Designing a minibinder against a DUF538 family protein

The target is a DUF538 family protein from flowering plants (Mesangiospermae), possibly just one domain of it.

Target sequence: MVESEAGRWIPELEERSLSTSVGDGAKWLVNKLKGKMQKPLADLLKEHNLPVGLFPREATNYEFVPETRRLTVYIPSPCEVGYRDGSELRFDATVSGALGEGRLTEVEGIKTKVLVWARVTAVKADAAKVHFTAGIKRSRSRDAYEVVRGGITVDEF

Starting design: NKLLEKKAKKKIKLYLKLMEAIIMVFYKNGGGRPSPSVIKELKKEIRAEIEKEYKEEEKEMEAQQ

Predicted starting complex, target first:
Amino acid sequence: MVESEAGRWIPELEERSLSTSVGDGAKWLVNKLKGKMQKPLADLLKEHNLPVGLFPREATNYEFVPETRRLTVYIPSPCEVGYRDGSELRFDATVSGALGEGRLTEVEGIKTKVLVWARVTAVKADAAKVHFTAGIKRSRSRDAYEVVRGGITVDEF
Amino acid sequence: NKLLEKKAKKKIKLYLKLMEAIIMVFYKNGGGRPSPSVIKELKKEIRAEIEKEYKEEEKEMEAQQ
């Protein structure tokens, strides 16, 4: 609780150390975090004209390097998302790609089912469709991917 | 000094939990969240600052002997 045995007796000094404790720690942390927030992944996708529900709800952590267009998305654990049109995407815990206007290319860490589960190498979207390259191209309704959905955790893919 | 080490570890754990709570508040208000790289650096900074605080306390205790 208080740093009792350590520094116990000088109460005034200990109280001053304690007064720099949780309340001051919260202020210090808020100051360190100010200006270091990045927009939610959904907003980043929207700015690049990709459907905002492409990634699972759990995909809140990402790194994006605008100079190289490198996007890396971190998901707590591998998961599968079912979309409104019946299509499915499987996500590894780490997903990467090159994010550009209307597209995510050089993709790693996503699979979708065409005849079998196949690795997605590119996702491209226009106003009506989302086009997945997974060996072959498979086009799906953009509307199916505009709602953010939760993933179902899967131990193995 | 084992007691001071235990206090430092406990305070670090508290501050990391507090950091996550603050980030959650920002995120729920639509402000996004820091990148994993920024979080990693802040965790390192939290540990370093608290360890420094307790090493200064340890030196003061030794000076009083």

Every structure here is modelled, and every gain, loss or tie is a computed estimate rather than a measurement.

The 65-residue binder sets two helices against a helical stretch of the target. From its first helix, Leu18, Met19, Ile22, Ile23 and Phe26 cover a greasy patch that includes target Leu29, Val30, Leu33 and Met37. Arg33, in the connecting loop, hydrogen-bonds to target Gln38 and Asn61. In the second helix, Pro36 and Ser37 meet the target's strands, and Glu45 pairs with target Lys32. Each round edits the parent sequence, the best design so far.

1. Does the Phe26Trp, Gly31Met, Glu57Ile variant at least match the parent sequence? Yes, it is predicted to surpass it. Phe26 reaches only target Met37, whereas the larger tryptophan also covers target Val30 and Leu33. Met31 only grazes the target, and Ile57 makes no lasting contact. Extra hydrophobic burial at 26 is a plausible cause, though no edit is tested alone. All three carry forward into the new parent sequence.

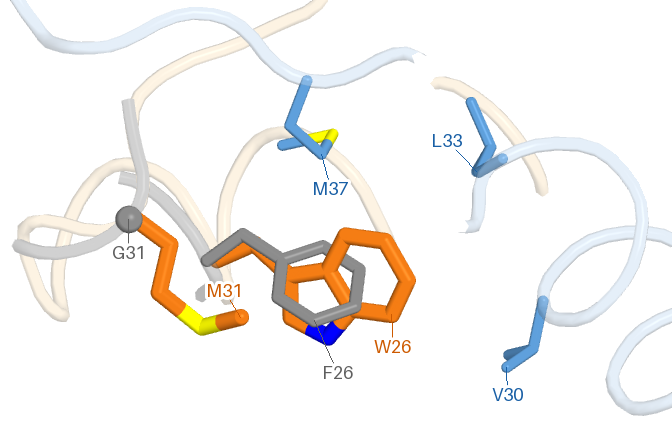
Phe26Trp and Gly31Met near target Val30, Leu33 and Met37, with old side chains gray, new ones orange and target residues blue. Each close-up shows one of several predicted models, with close polar atoms joined by dashes; the text goes by what most predictions agree on, which may be fewer bonds.

2. What happens to binding with Lys11His and Leu42Val? It is predicted to fall sharply. His11 gives up a faint touch on target Ser21, while Val42, like leucine, rests on target Leu33. The binder shifts and its Pro36 leaves target Tyr62, but the small local changes hardly explain so large a drop. The parent sequence stays.

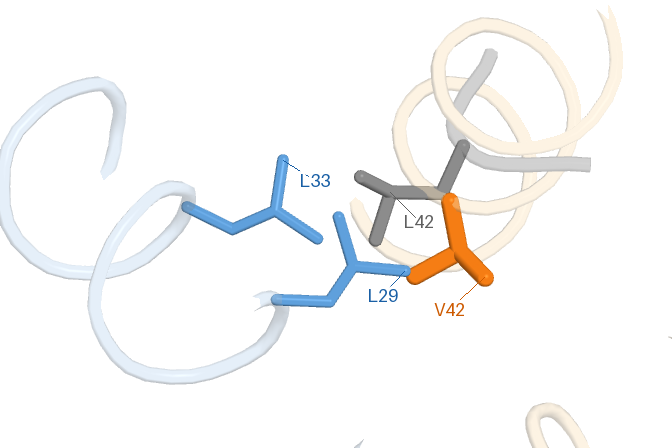
Leu42Val near target Leu29 and Leu33, with the old binder laid onto the new pose.

3. Would adopting Tyr15Arg and Pro36Ser improve the design? No, the model predicts a large setback. Arg15 hydrogen-bonds to the backbone of target Ser21 but loses tyrosine's contact with target Trp28. Pro36 nestles against target Asn61, Tyr62, Glu63 and Tyr74, whereas serine keeps only a backbone hydrogen bond to Asn61. The new polar bonds seem a poor trade for ring packing.

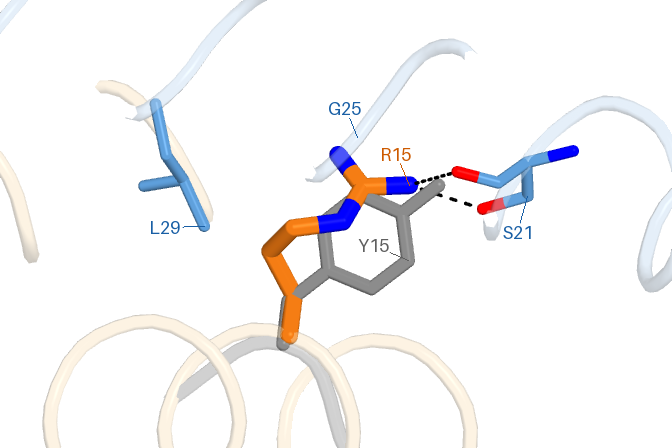
Tyr15Arg near target Ser21, Gly25 and Leu29, with the old binder laid onto the new pose.

4. Does the Tyr27Lys, Val38Ala, Ile39Gln variant gain or lose affinity? It loses a great deal, by the computed estimate. Lys27 abandons tyrosine's contact with target Thr60, Ala38 still meets target Lys36, and Gln39 adds a hydrogen bond to target Asn61. The binder moves, and its Tyr15 and Met19 lose contacts with the target helix, suggesting that the damage spreads beyond the edited sites.

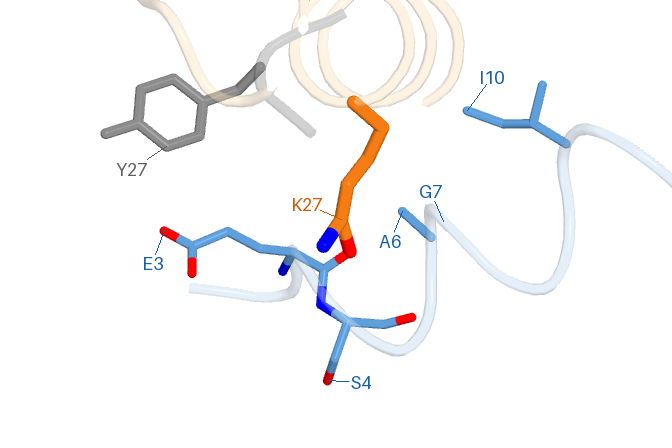
Tyr27Lys with target Glu3, Ser4, Ala6, Gly7 and Ile10, the old binder laid onto the new pose.

5. Do Trp26Asn, Arg33Leu and Pro34Asp compromise recognition of the target? Yes, severely in the prediction, which finds no reliable placement for the binder. Trp26 and Pro34 both lean on target Met37, so small polar replacements probably suit that greasy surface badly. Leucine also cannot make arginine's side-chain hydrogen bond.

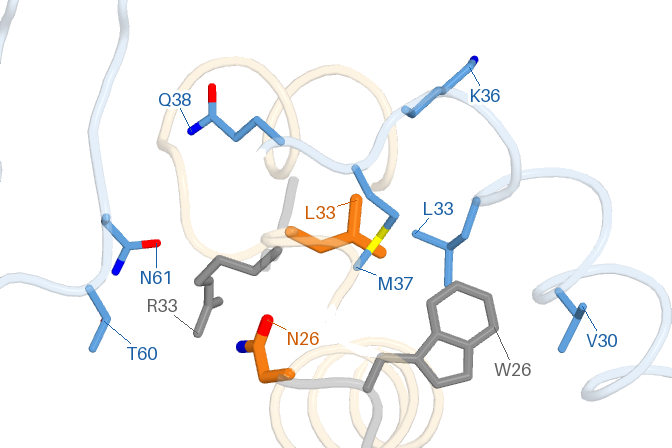
Arg33Leu and Trp26Asn near target Leu33, Met37, Gln38 and Asn61, with the variant laid onto the earlier pose.

6. True or false: Tyr27Lys with Arg33Leu changes binding very little? False; predicted binding deteriorates. Lys27 only brushes target Thr60. Leu33 keeps the backbone hydrogen bond to target Gln38 but loses arginine's contacts with target Thr60 and Asn61. Loosening both holds on Thr60 at once may be the cost.

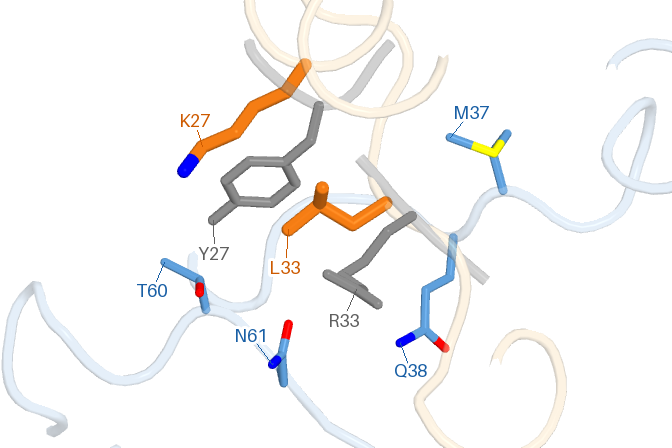
Arg33Leu and Tyr27Lys near target Met37, Gln38, Thr60 and Asn61.

7. Is the Leu18Ile, Trp26Met, Arg33Pro variant at least as good as the parent sequence? No, it is expected to fall short. Ile18 trades target Val22 for Ala26, and the slimmer Met26 no longer reaches target Val30. Pro33 still bonds to target Gln38 through its backbone but cannot hydrogen-bond to target Asn61 as arginine does. New contacts elsewhere in the loop apparently fail to compensate.

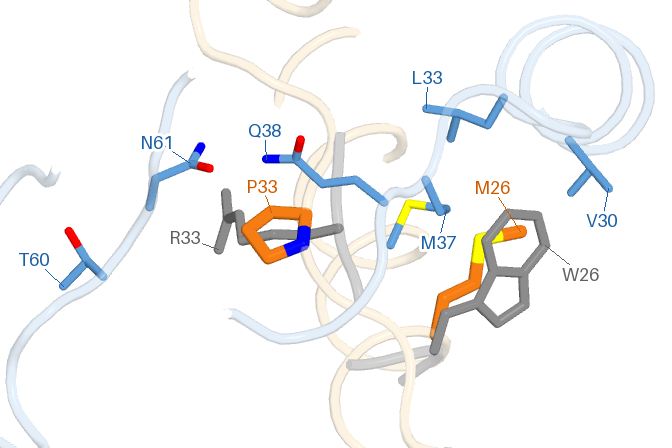
Arg33Pro and Trp26Met near target Val30, Leu33, Met37, Gln38 and Asn61.

8. How does binding respond to Lys11His and Ser37His? It likely drops steeply, and the model cannot settle on a pose. Ser37 hydrogen-bonds to target Glu63 through both backbone and side chain, an arrangement a bulky ring may disrupt. Lys11His also appears in round 2, however, so either edit could be responsible.

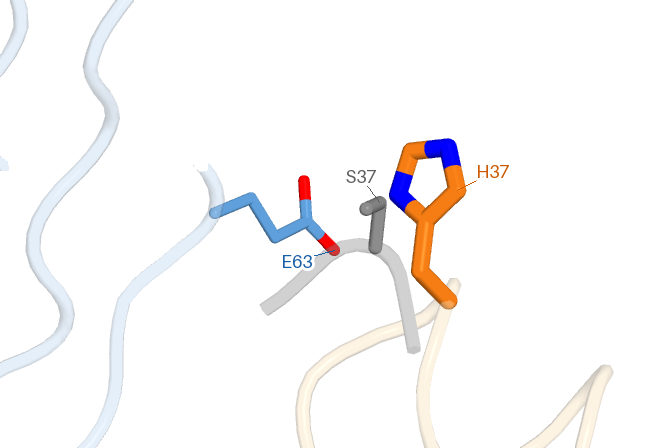
Ser37His beside target Glu63.

9. Would switching to Tyr15Ile and Arg33Glu be a step forward? No, it is a major predicted setback, with no trustworthy pose. Isoleucine removes the ring that lies on target Gly25 and Trp28. Glutamate reverses the charge beside target Thr60 and Asn61 and cannot donate arginine's hydrogen bond. Either change might unseat the binder.

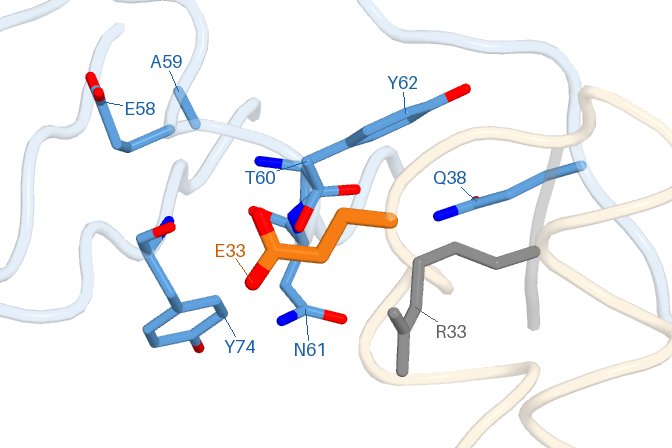
Arg33Glu near target Gln38, Glu58, Thr60 and Asn61, with the variant laid onto the earlier pose.

10. Is affinity gained or lost with Trp26Arg, Met31Gln and Arg33Leu? Neither, as modelled, so the parent sequence stays. Arg26 holds only target Met37, Gln31 grazes target Pro40, and Leu33 keeps just the backbone bond to target Gln38. Meanwhile, binder Pro34 gains a backbone bond to target Asn61, and binder Leu42 reaches target Trp28 and Leu29, perhaps offsetting the losses. Neither Trp26 nor Arg33 appears indispensable.

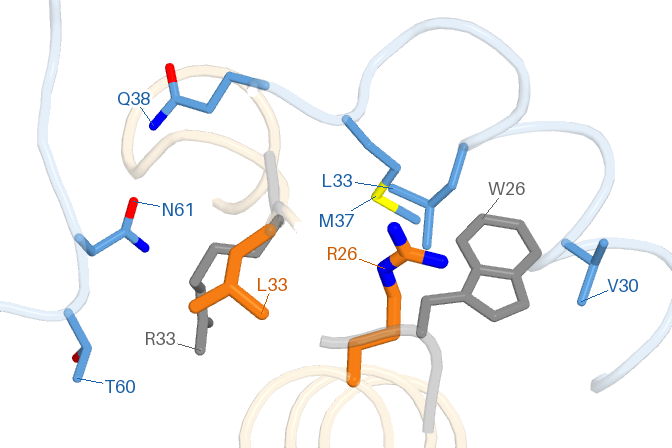
Arg33Leu and Trp26Arg near target Val30, Leu33, Met37, Gln38 and Asn61.

11. Do Ser35Ala and Glu45Asp harm recognition? No, it is predicted to be about unchanged, and neither edit is kept. Alanine drops serine's hydrogen bond to target Glu63, and the shorter aspartate loses the salt bridge to target Lys32. These polar links may be worth little, or a new contact between binder Met19 and target Leu33 may make up for them.

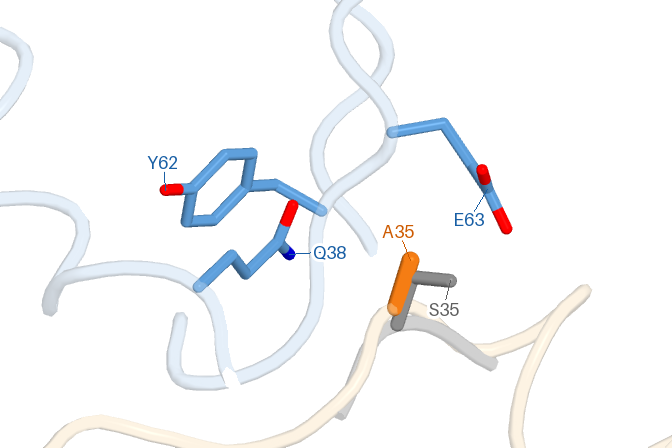
Ser35Ala near target Gln38, Tyr62 and Glu63.

12. True or false: Lys11Tyr, Tyr27Glu and Pro34Val leave binding much as it is? False; computed binding deteriorates greatly. Tyr11 gains target Leu18, and Val34 adds target Leu33 to its contact with Met37. Glu27, though, loses target Thr60, and binder Arg33 stops packing against target Asn61. Losing the tyrosine ring or proline's stiffness may outweigh the added contacts.

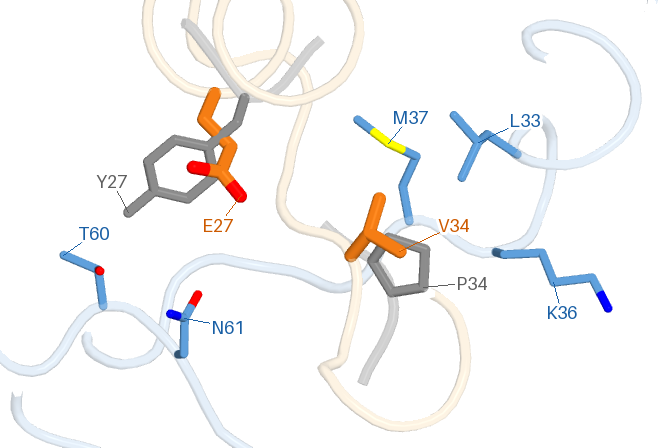
Pro34Val and Tyr27Glu near target Leu33, Met37, Thr60 and Asn61.

13. Can the Leu14Ile, Ser35Leu, Pro36Ser variant keep up with the parent sequence? No, it is predicted to fall far short, without a dependable pose. Leu14 normally touches target Leu18 and Val22, and Ser35 bonds to target Glu63. Since round 11 tolerates losing that bond, leucine's bulk at 35 or, as in round 3, the missing Pro36 are likelier causes.

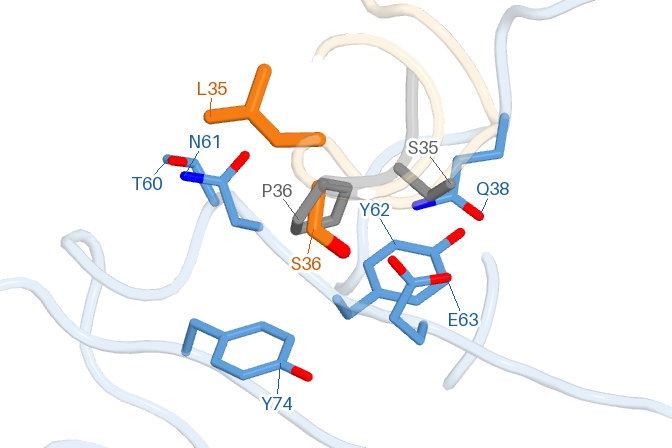
Pro36Ser and Ser35Leu near target Asn61, Tyr62, Glu63 and Tyr74, with the variant laid onto the earlier pose.

14. What do Ile22Asp, Pro34Phe and Leu42Val do to binding? It likely falls sharply, and no convincing complex emerges. Ile22 sits among target Leu29, Val30 and Leu33, where burying a charge should be costly. Phenylalanine may also crowd the loop at target Met37, which leaves the effect of Val42 unreadable.

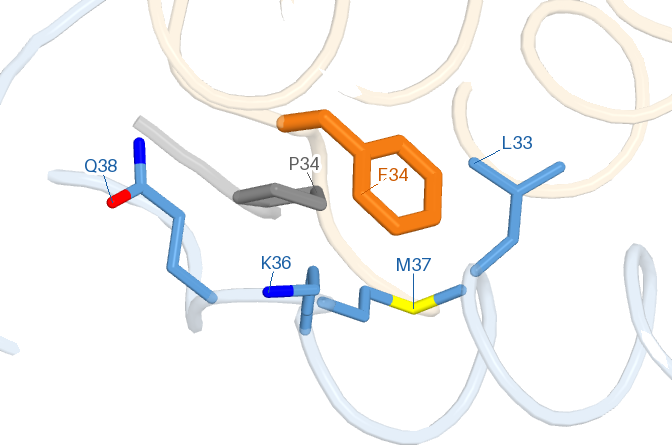
Pro34Phe near target Leu33, Lys36, Met37 and Gln38.

15. Would taking on Lys10Arg, Leu18Tyr and Glu45Asp improve the design? No, the prediction is a setback. Position 10 stays clear of the target, Tyr18 keeps leucine's contacts with target Val22 and Leu29, and Asp45 again loses the salt bridge. Binder Met19 slips off target Leu29, so the larger ring may be displacing its neighbor.

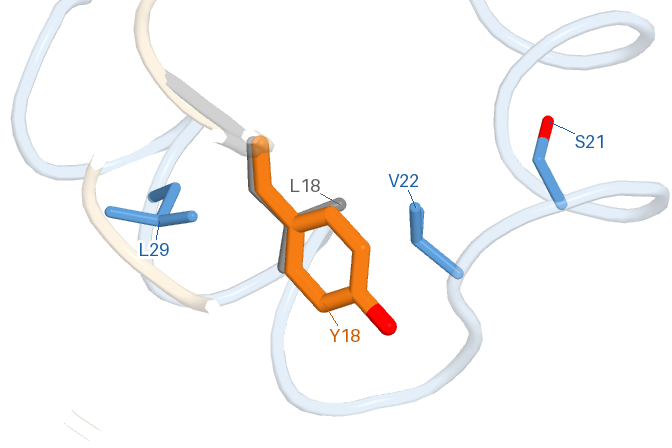
Leu18Tyr near target Ser21, Val22 and Leu29, with the old binder laid onto the new pose.

16. Do Leu14Gln, Pro34Asn and Ile46Gly raise or lower affinity? They lower predicted affinity greatly, leaving the pose uncertain. Each removes a nonpolar side chain from the interface: Leu14 from target Leu18 and Val22, Pro34 from target Met37, and Ile46 from target Trp28 and Leu29. Glycine may also weaken the second helix.

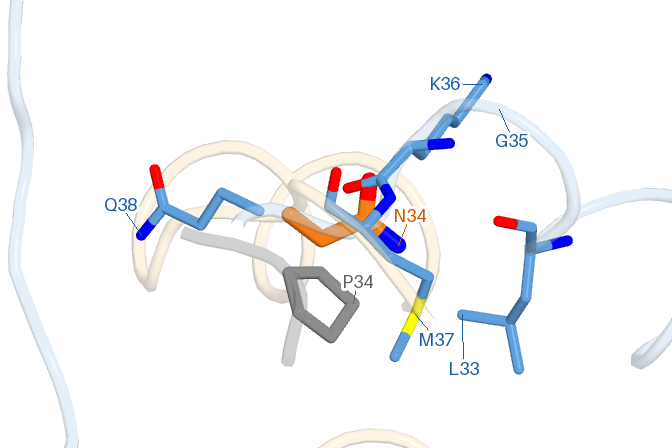
Pro34Asn near target Leu33, Lys36, Met37 and Gln38, with the variant laid onto the earlier pose.

17. Do Val38Ala and Leu42Val compromise recognition? No, predicted recognition improves, and both carry forward. Ala38 still touches target Lys36, and Val42 meets target Lys32 as well as Leu33. Smaller side chains may let the binder settle closer, since its Met19, Trp26 and Pro34 gain target Leu33, Lys34 and Lys36, respectively. Binder Pro36 loses target Tyr62, so that contact seems expendable. Both edits appear separately in earlier losing variants, where their companions, or the lack of this pairing, may be to blame.

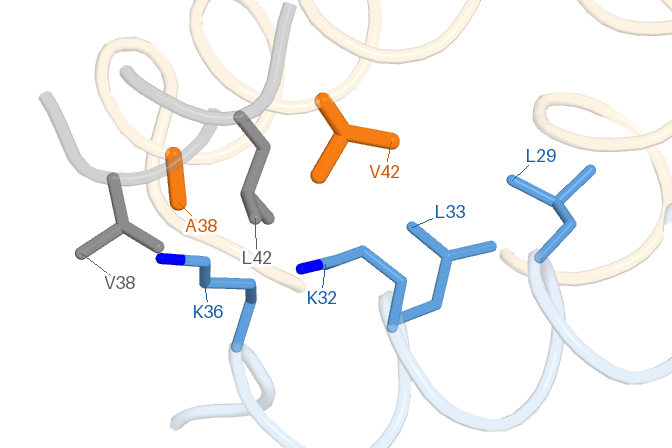
Leu42Val and Val38Ala near target Leu29, Lys32, Leu33 and Lys36.

The best design comes from round 17 and carries Phe26Trp, Gly31Met, Val38Ala, Leu42Val and Glu57Ile. It is predicted to bind far better than the start, with a confidently modelled interface.

Final design: NKLLEKKAKKKIKLYLKLMEAIIMVWYKNGMGRPSPSAIKEVKKEIRAEIEKEYKEIEKEMEAQQ

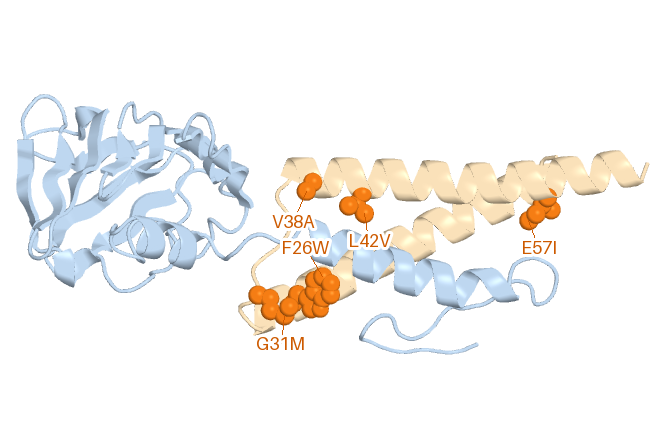
The final complex, with the target pale blue, the binder pale orange and side chains that differ from the start as orange spheres.

What does this target want from a binder? The predictions favor nonpolar side chains at binder positions 18, 19, 22, 23 and 46, covering the target helix around Leu29 and Leu33. They favor a large side chain at 26 reaching target Met37, with tryptophan in the best design, and the smaller pair Ala38 and Val42 near target Lys32 and Lys36. Around the loop, they favor Pro34 against target Met37, Pro36 against target Asn61 and Tyr74, and Ser37 bonding to target Glu63. Arg33 and the polar links from Ser35 and Glu45 look more negotiable.

The predictions disfavor variants that replace either proline, give up Tyr15 or Tyr27, put a charge at 22 or strip the side chain from 46. Because every round combines edits, these preferences are inferences about individual positions.